Student: The target is a LOB domain-containing protein from Pentapetalae, and the binder is a nanobody.

Target sequence: MISGRCAACKYLRRRCPSDCIFFPYFPPNNPERFASVHRIYGASNVAKMLQQLPHHLRGEAADTLCYEAECRTQDCVYGCVKTISQLHQEINKAECQLAKTRAEIAFISSSGGQGRTTTTSTSTSLPITSSTQL

Starting binder: EVQLVESGGGVVQPGGSLRLSCAASGFDIEYDALYWYRQAAGIERELIASIYYRGVAFYVDSVKGRFTISRDNSENTMYLQMNSLRAEDTGLYYCASRNLGAPGLSWLLLYWGQGTLVTVSS

This is the structural model for those sequences.
């Protein structure tokens, strides 16, 4: 065993055993990662949740608990629901802007001269299938 | 700048071996969760192996016993040793990194390499 406790055992002020359930998923370089899940769930509950899972699923489960804990820290009422809603709104905004740009390109491409537009449209025509910035 | 670069792909006969490398720059891999994904033509990328802090490794059943993931923190490089290769192992192999030390929700982001092609054919 190389010396040095994982973030969980440092937080809990205990020895880090060789078979520590937290050791792979809470490295010492991020004490707040463990502090966050401890604050929301408690160390014994996190350990129970991980122990009930096959070894290969524990990393993903730890990440999921950290995600929910961080969301609840940012919004104790809505948690991850608020984060999902905000991301959904940003996706919708990006989709609307893309649709607008595509329509402007199509209008310019189909106009043989000064069309019905009351404003100067962009003169640049770019393929929309290029990567869009998000 | 964070960058992952895969190498070691190529054409190999069934039953053969290859060793893939994933060199990291712009960050240290010591505390990261590191992954190998595989993508066959026309299907989604699949996770095939993972390695966590201090070498704790996991594998999917289809590669267990044939593939070995490892990391060398002094070289800042992860490896995938692939033995007993089969035709169904053909695909693009990607390494990925999750920085478990990232603050807030930044650890959700996976950093990806560009992939290295492995072709298993006679």
């Amino acid at each position: 065993m190389i010396s040095g406790r994982c973030a969980a055992c440092k937080y809990l002020r205990r020895r880090c055993p060789s078979d520590c359930i937290f050791f792979p998923y809470f490295p010492p370089n991020n004490p707040e990662r463990f502090a966050s899940v401890h604050r929301i769930y408690g160390a014994s509950n996190v350990a129970k949740m991980l122990q009930q899972l096959p070894h290969h699923l524990r990393g993903e489960a730890a990440d999921t608990l950290c995600y929910e804990a961080e969301c609840r820290t940012q919004d104790c009422v809505y948690g991850c629901v608020k984060t999902i809603s905000q991301l959904h709104q940003e996706i919708n905004k990006a989709e609307c802007q893309l649709a607008k740009t595509r329509a402007e390109i199509a209008f310019i491409s189909s106009s043989g001269g000064q069309g019905r537009t009351t404003t100067t449209s962009t003169s640049t025509s770019l393929p929309i299938t290029s990567s869009t910035q998000l | 700048e964070v960058q992952l670069v895969e190498s070691g792909g190529g054409v190999v006969q069934p039953g053969g071996s290859l060793r893939l490398s994933c060199a990291a720059s712009g960050f240290d891999i010591e505390y990261d969760a590191l992954y190998w994904y595989r993508q066959a033509a026309g299907i989604e990328r699949e996770l095939i192996a993972s390695i966590y802090y201090r070498g704790v490794a996991f594998y999917v059943d289809s590669v267990k016993g044939r593939f070995t993931i490892s990391r060398d923190n002094s070289e800042n490089t992860m490896y995938l040793q692939m033995n007993s290769l089969r035709a169904e192992d053909t695909g693009l192999y990607y390494c990925a990194s999750r920085n478990l030390g990232a603050p807030g929700l930044s650890w959700l982001l996976l950093y990806w390499g560009q992939g290295t092609l492995v072709t298993v054919s006679s």

How does this design sit on the target?

Tutor: All structures and binding outcomes here are computed predictions, untested by experiment. The binder's Y31 in CDR1 and Y52 and Y53 in CDR2 gather around a proline-rich stretch of the target, from F23 to N29, while its F58 rests against target H55 and H56. In CDR3, L100 reaches target P27 and N30, R98 forms a salt bridge with target D63, and L105, W107 and L108 lie along the helix carrying target Y67.

Student: Would the Y52T+F58M+L108F variant outcompete the starting design?

Tutor: No, it is predicted to lose badly. Originally Y52 covers target P24, Y25 and G59, F58 meets the histidines, and L108 touches target Y67. The variant cannot be placed reliably, and no single substitution can be blamed.

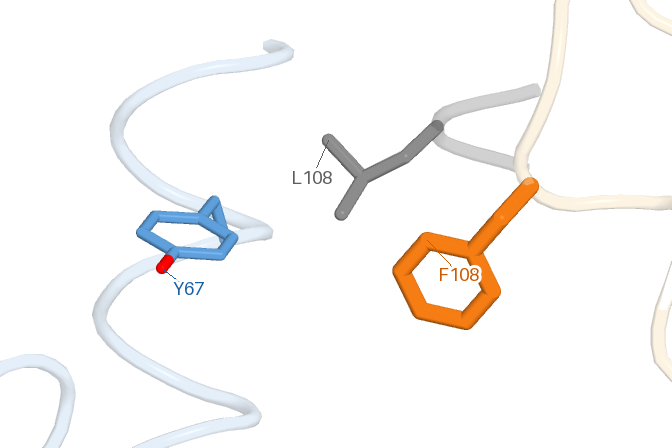
L108F is overlaid on the earlier pose beside target Y67, with the old side chain gray, the new one orange and the target blue. Each close-up shows one of several predicted models, with close polar atoms joined by dashes; the discussion ignores those that don't recur across predictions.

Student: Is the binder improved by F58D?

Tutor: It appears so in the prediction, and this becomes the current lead. Aspartate keeps the contact with target H55 and H56 and adds a hydrogen bond to H55. Histidines probably suit a partner that can accept such a bond.

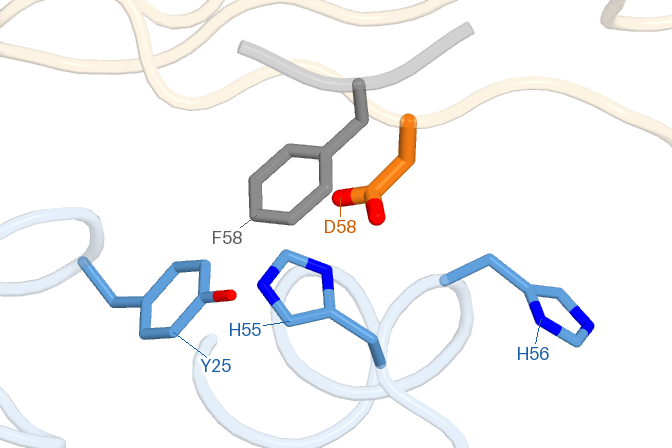
F58D is shown with target Y25, H55 and H56.

Student: How would you rate Y52W+D58S+L100E: helps, hurts, or neutral?

Tutor: It hurts predicted binding severely, leaving no dependable pose. It enlarges the ring beside target P24, removes the carboxylate bonded to target H55, and puts a charge where leucine meets target P27. Any of these could contribute.

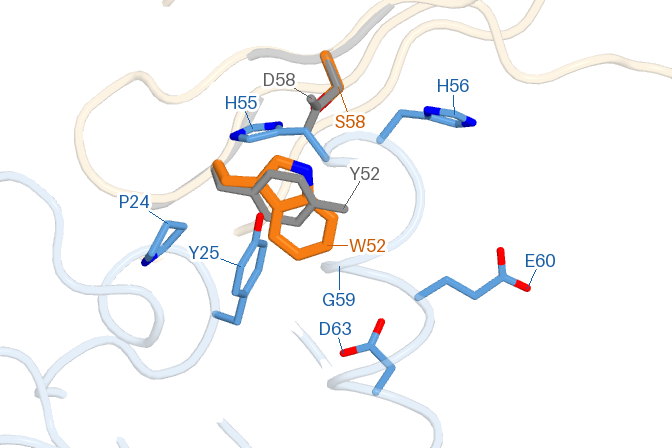
Y52W and D58S are overlaid on the earlier pose near target P24, Y25, H55, H56 and G59.

Student: What happens to affinity with Y53L+G101D+L109Q?

Tutor: Predicted affinity falls sharply. Y53 spreads over target F23, P24, P27 and P28, whereas in CDR3, G101 only grazes target N29 and N30 and L109 has no lasting partner. The variant's placement is uncertain, but losing the ring or crowding the glycine site could explain the fall.

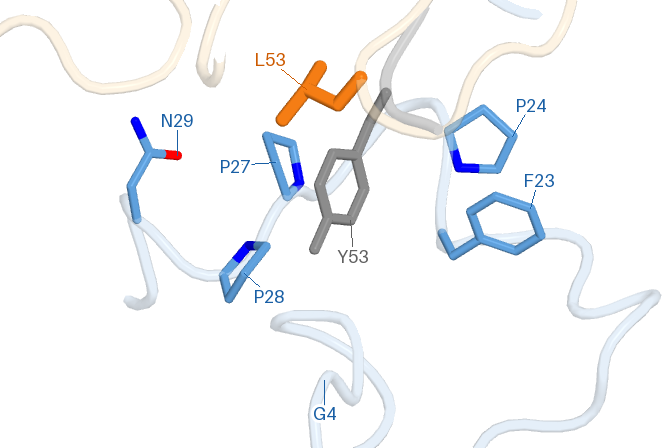
Y53L is overlaid on the earlier pose among target F23, P24, P27 and P28.

Student: Would W107R outcompete the current lead?

Tutor: No, it is expected to lose by a wide margin. Tryptophan lies against target D63, C66 and Y67, and arginine yields no convincing pose despite the acidic residues nearby. This site seems to need a broad ring more than a complementary charge.

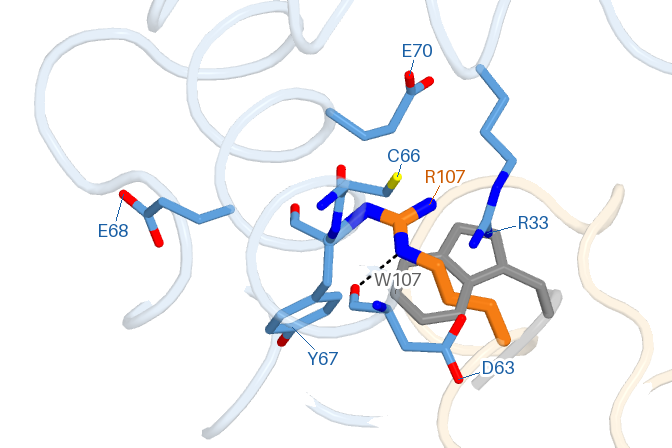
W107R is shown with target R33, D63, C66, Y67 and E70.

Student: Does Y53W improve the binder?

Tutor: The prediction says so, and it joins F58D in the current lead. Tryptophan retains target F23, P24, P27 and P28, reaches target C6, and hydrogen-bonds to the backbone of target F23. The larger ring apparently outweighs the loss of hydrogen bonds from binder R54 to the target's G4 backbone and from binder D58 to target H55.

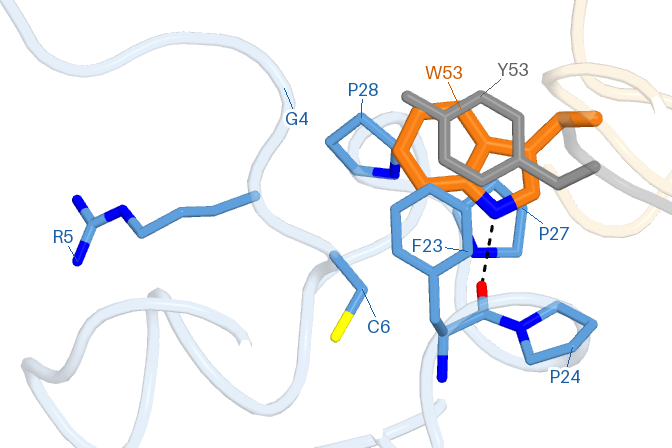
Y53W is shown with target C6, F23, P24, P27 and P28.

Student: Does L100I help, hurt, or make no difference?

Tutor: It hurts modelled binding. Leucine touches target P27 and makes a backbone hydrogen bond to target N30. Isoleucine keeps both and adds target Y25 and R33, so the contacts do not explain the decline.

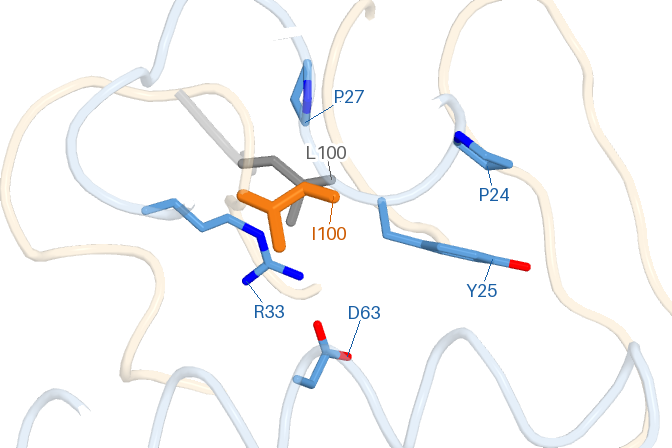
L100I is shown with target Y25, P27 and R33.

Student: What happens to affinity with L100T+L105R+L109Y?

Tutor: Computed affinity holds about steady, so the current lead stays. T100 adds a hydrogen bond to target N29, and Y109 brushes target Y67. R105 trades leucine's packing on target Y67 and E70 for a salt bridge to E70 and a hydrogen bond to Q74. Binder Y35 gains a bond to target D63, but W107 leaves target D63 and Y67 for E70. Gains and losses may cancel.

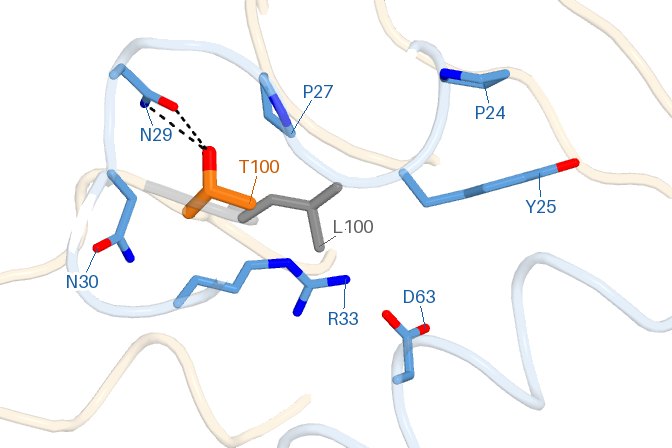
L100T is shown with target P27, N29, N30 and R33.

Student: Would G101Y outcompete the current lead?

Tutor: No, it is predicted to fall far behind, with no trustworthy pose. Glycine only skims target N29 and N30, so perhaps a ring has no room here, or the loop needs glycine's flexibility.

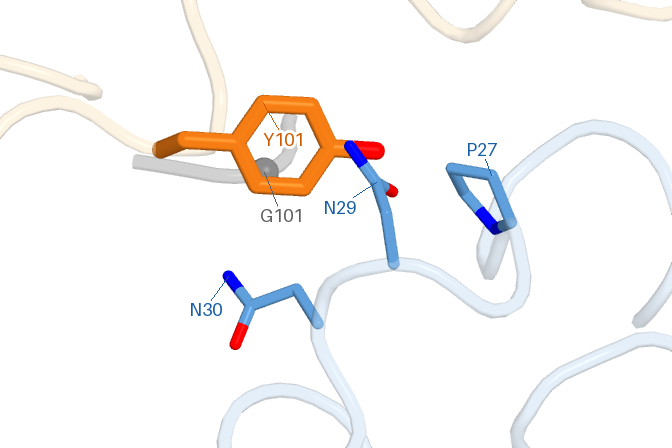
G101Y is overlaid on the earlier pose near target P27, N29 and N30.

Student: Is the binder improved by R98N+L109Y+L110R?

Tutor: It appears so; predicted binding strengthens, and all three enter the current lead. N98 gives up the salt bridge to target D63, but R110 pairs with both target E60 and D63, where leucine had no stable contact. Y109 lightly touches target Y67.

The pose shifts. Binder Y35 hydrogen-bonds to target D63, and the framework's Y37 and L47 meet target E60, while A102 loses its backbone bond to target N30 and W107 leaves target D63 and Y67. Moving the positive charge plausibly serves this acidic patch better, though no substitution is isolated.

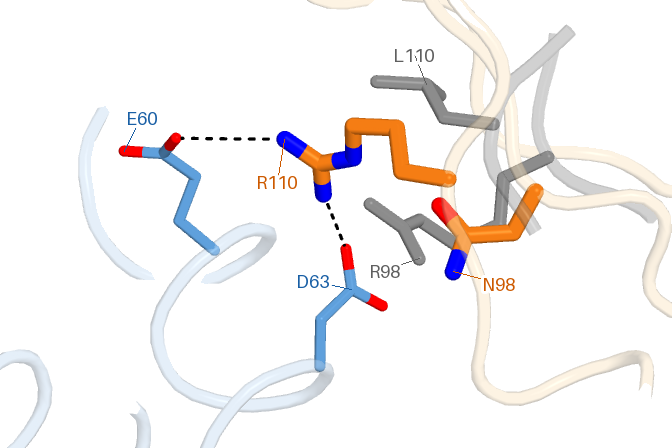
L110R and R98N are shown with target E60 and D63.

Student: How does D58S+Y59H+N98S rate: helpful, harmful, or neutral?

Tutor: Harmful, by prediction. S58 keeps target H56 but loses H55, H59 grazes target H56 as tyrosine did, and S98 loses a faint contact with target D63. The shifted pose brings Y109 against target Y67, which apparently does not compensate.

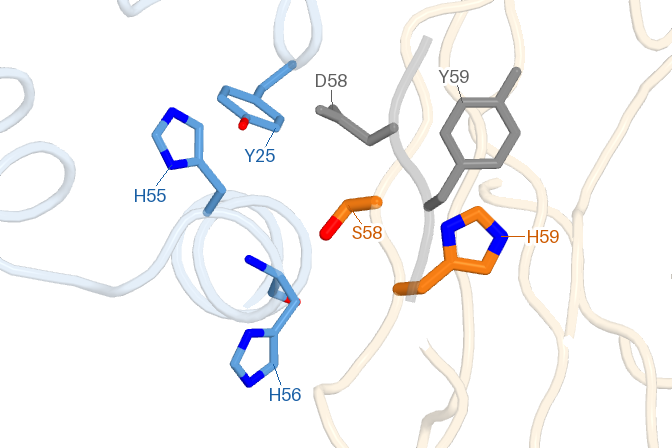
D58S and Y59H are shown with target Y25, H55 and H56.

Student: What does S50D+R54K+L108I do to affinity?

Tutor: Expected affinity drops steeply. In CDR2, D50 loses serine's slight contact with target H56, while K54 stays on target F23. L108 spans target C66, Y67 and E70, but isoleucine keeps only Y67. The binder also moves, separating Y35 from target D63 and L47 from target E60, so the damage may be spread out.

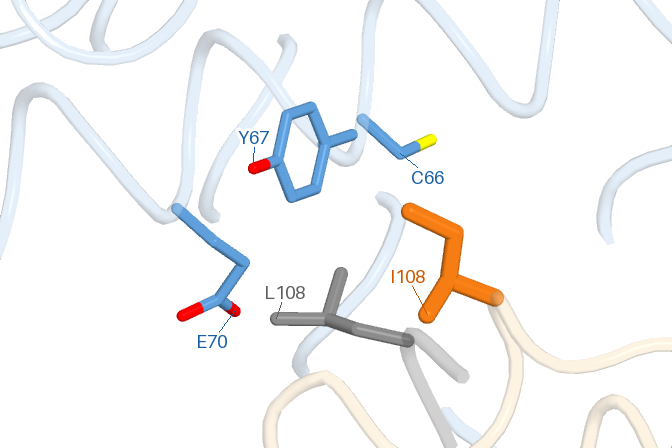
L108I is shown with target C66, Y67 and E70.

Student: Would Y35F outcompete the current lead?

Tutor: No, it is predicted to lose. Phenylalanine lacks the hydroxyl that bonds this CDR1 residue to target D63. The pose shifts, and Y37's bond and L47's contact with target E60 go too, suggesting that the hydroxyl helps position this whole face.

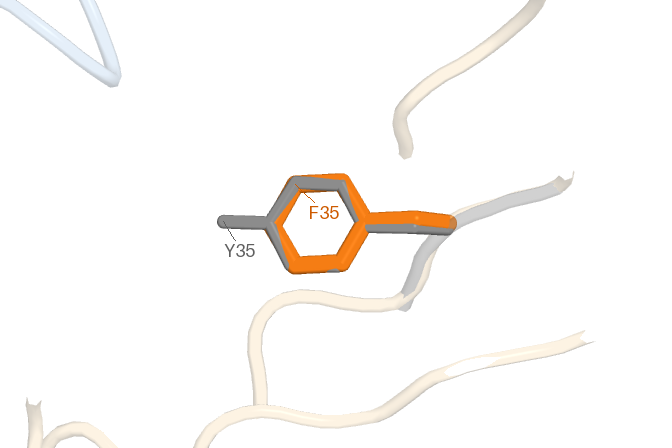
Y35F is shown with the old binder overlaid on the new pose and no target residue close enough to draw.

Student: Is Y31D an improvement?

Tutor: It appears not; modelled binding worsens greatly, and no reliable pose emerges. Tyrosine lies over target P27, P28 and N29. Aromatic rings pack well against prolines, and a short, charged aspartate is probably a poor replacement.

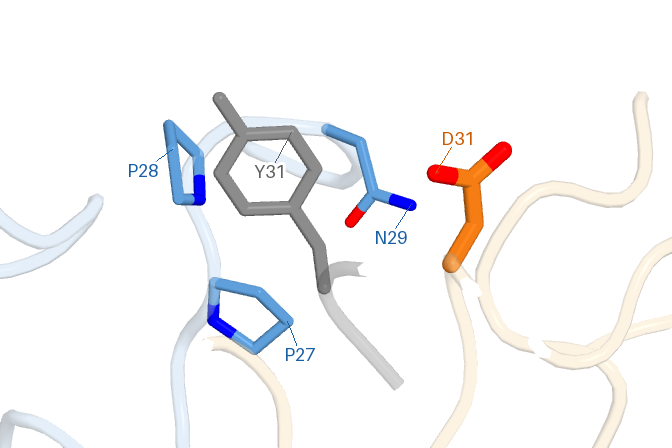
Y31D is shown with target P27, P28 and N29.

Student: Does Y35F+D58G+L108R help, hurt, or change nothing?

Tutor: It hurts predicted binding badly. F35 loses the bond to target D63, G58 keeps just a trace of contact with target H56, and R108 retains target Y67 without C66 or E70. In the altered pose, W53 also loses target P24 and its bond to target F23. Several anchors seem to loosen together.

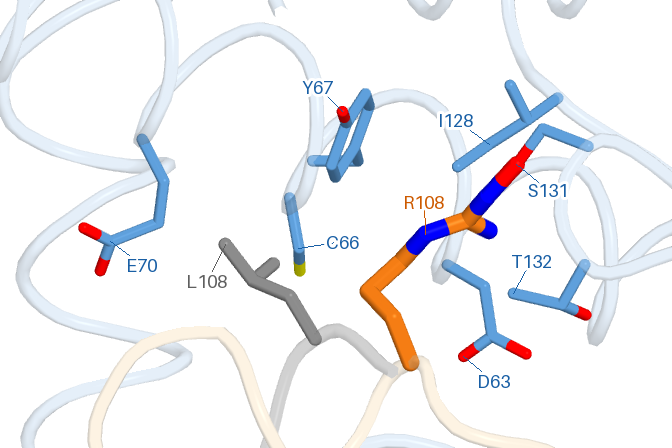
L108R is shown with target residues including D63, C66, Y67 and E70.

Student: What happens to affinity when Y31R+L100I+Y109V is introduced?

Tutor: Computed affinity falls a long way, and the pose shifts. R31 keeps target N29 but loses P27 and P28, I100 adds target Y25, and V109 loses the light touch on target Y67. Uncovering the prolines would fit the Y31D result, though L100I is also unfavorable alone.

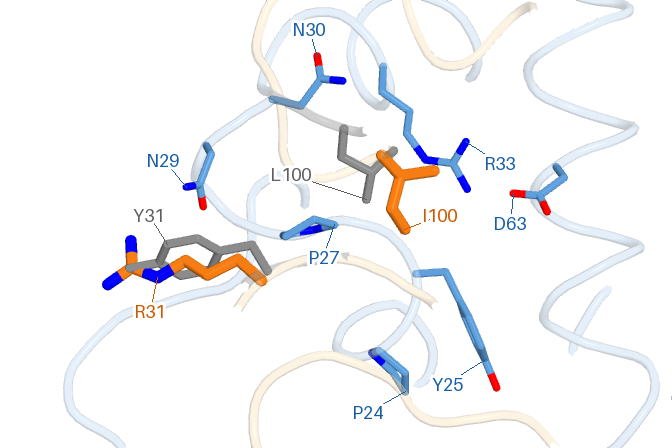
L100I and Y31R are shown near target Y25, P27, N29 and R33, with the old binder overlaid on the new pose.

Student: Would Y52L+R54K+N98Y outcompete the current lead?

Tutor: No, it is expected to lose heavily. L52 keeps target P24 and Y25 but loses tyrosine's contact with target G59, including a hydrogen bond to its backbone. K54 remains on target F23, and Y98 settles against target D63. As the binder shifts, R110 loses its bridge to D63, and W53 loses target P24 and its bond to F23. Either the smaller residue at binder position 52 or the bulkier one at 98 could be responsible.

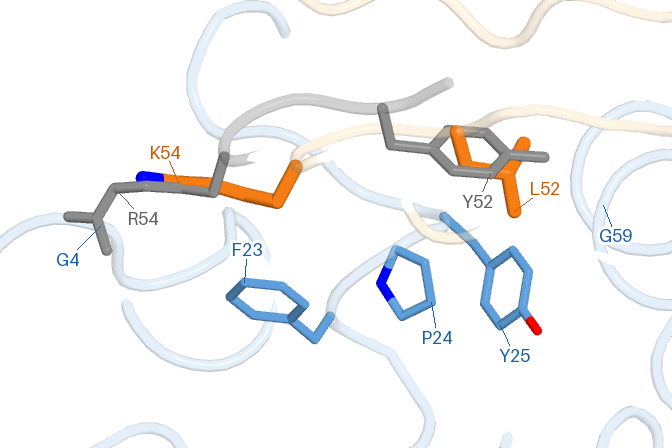
Y52L and R54K are shown with target G4, F23, P24, Y25 and G59.

Student: Which design comes out best overall?

Tutor: The one carrying Y53W+F58D+R98N+L109Y+L110R. It is predicted to bind far better than the start, with moderate confidence in its interface.

Final binder: EVQLVESGGGVVQPGGSLRLSCAASGFDIEYDALYWYRQAAGIERELIASIYWRGVADYVDSVKGRFTISRDNSENTMYLQMNSLRAEDTGLYYCASNNLGAPGLSWLYRYWGQGTLVTVSS

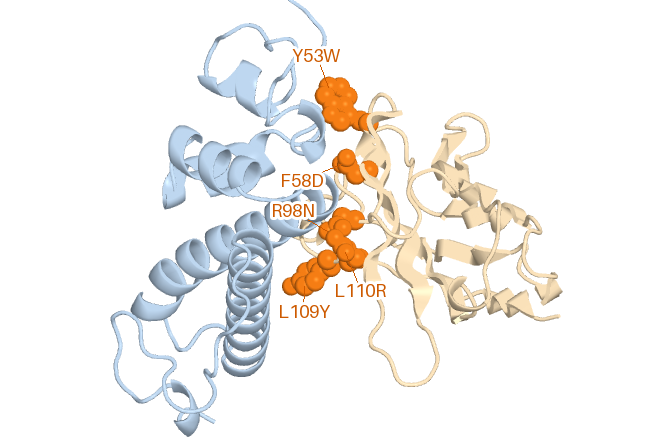
The final complex shows the target in pale blue and the binder in pale orange, with side chains that differ from the start as orange spheres.

Student: What does this target want from a binder?

Tutor: Around the target's proline-rich stretch, the predictions favor aromatic rings: Y31, W53 and probably Y52, the last two also bonding to the target's backbone. At target E60 and D63, they favor positive charge and hydrogen-bond donors, supplied by R110, Y35 and Y37, with the most direct evidence for Y35. Along target C66, Y67 and E70, the favored design uses the hydrophobic W107 and L108. Beside target H55 and H56, aspartate at binder position 58 is preferred to phenylalanine.

The predictions also favor keeping the binder's L100 and G101. They argue against replacing its Y31 or W107 with a charged residue, removing the Y35 hydroxyl, or assuming that a side chain fits better simply because it touches more of the target.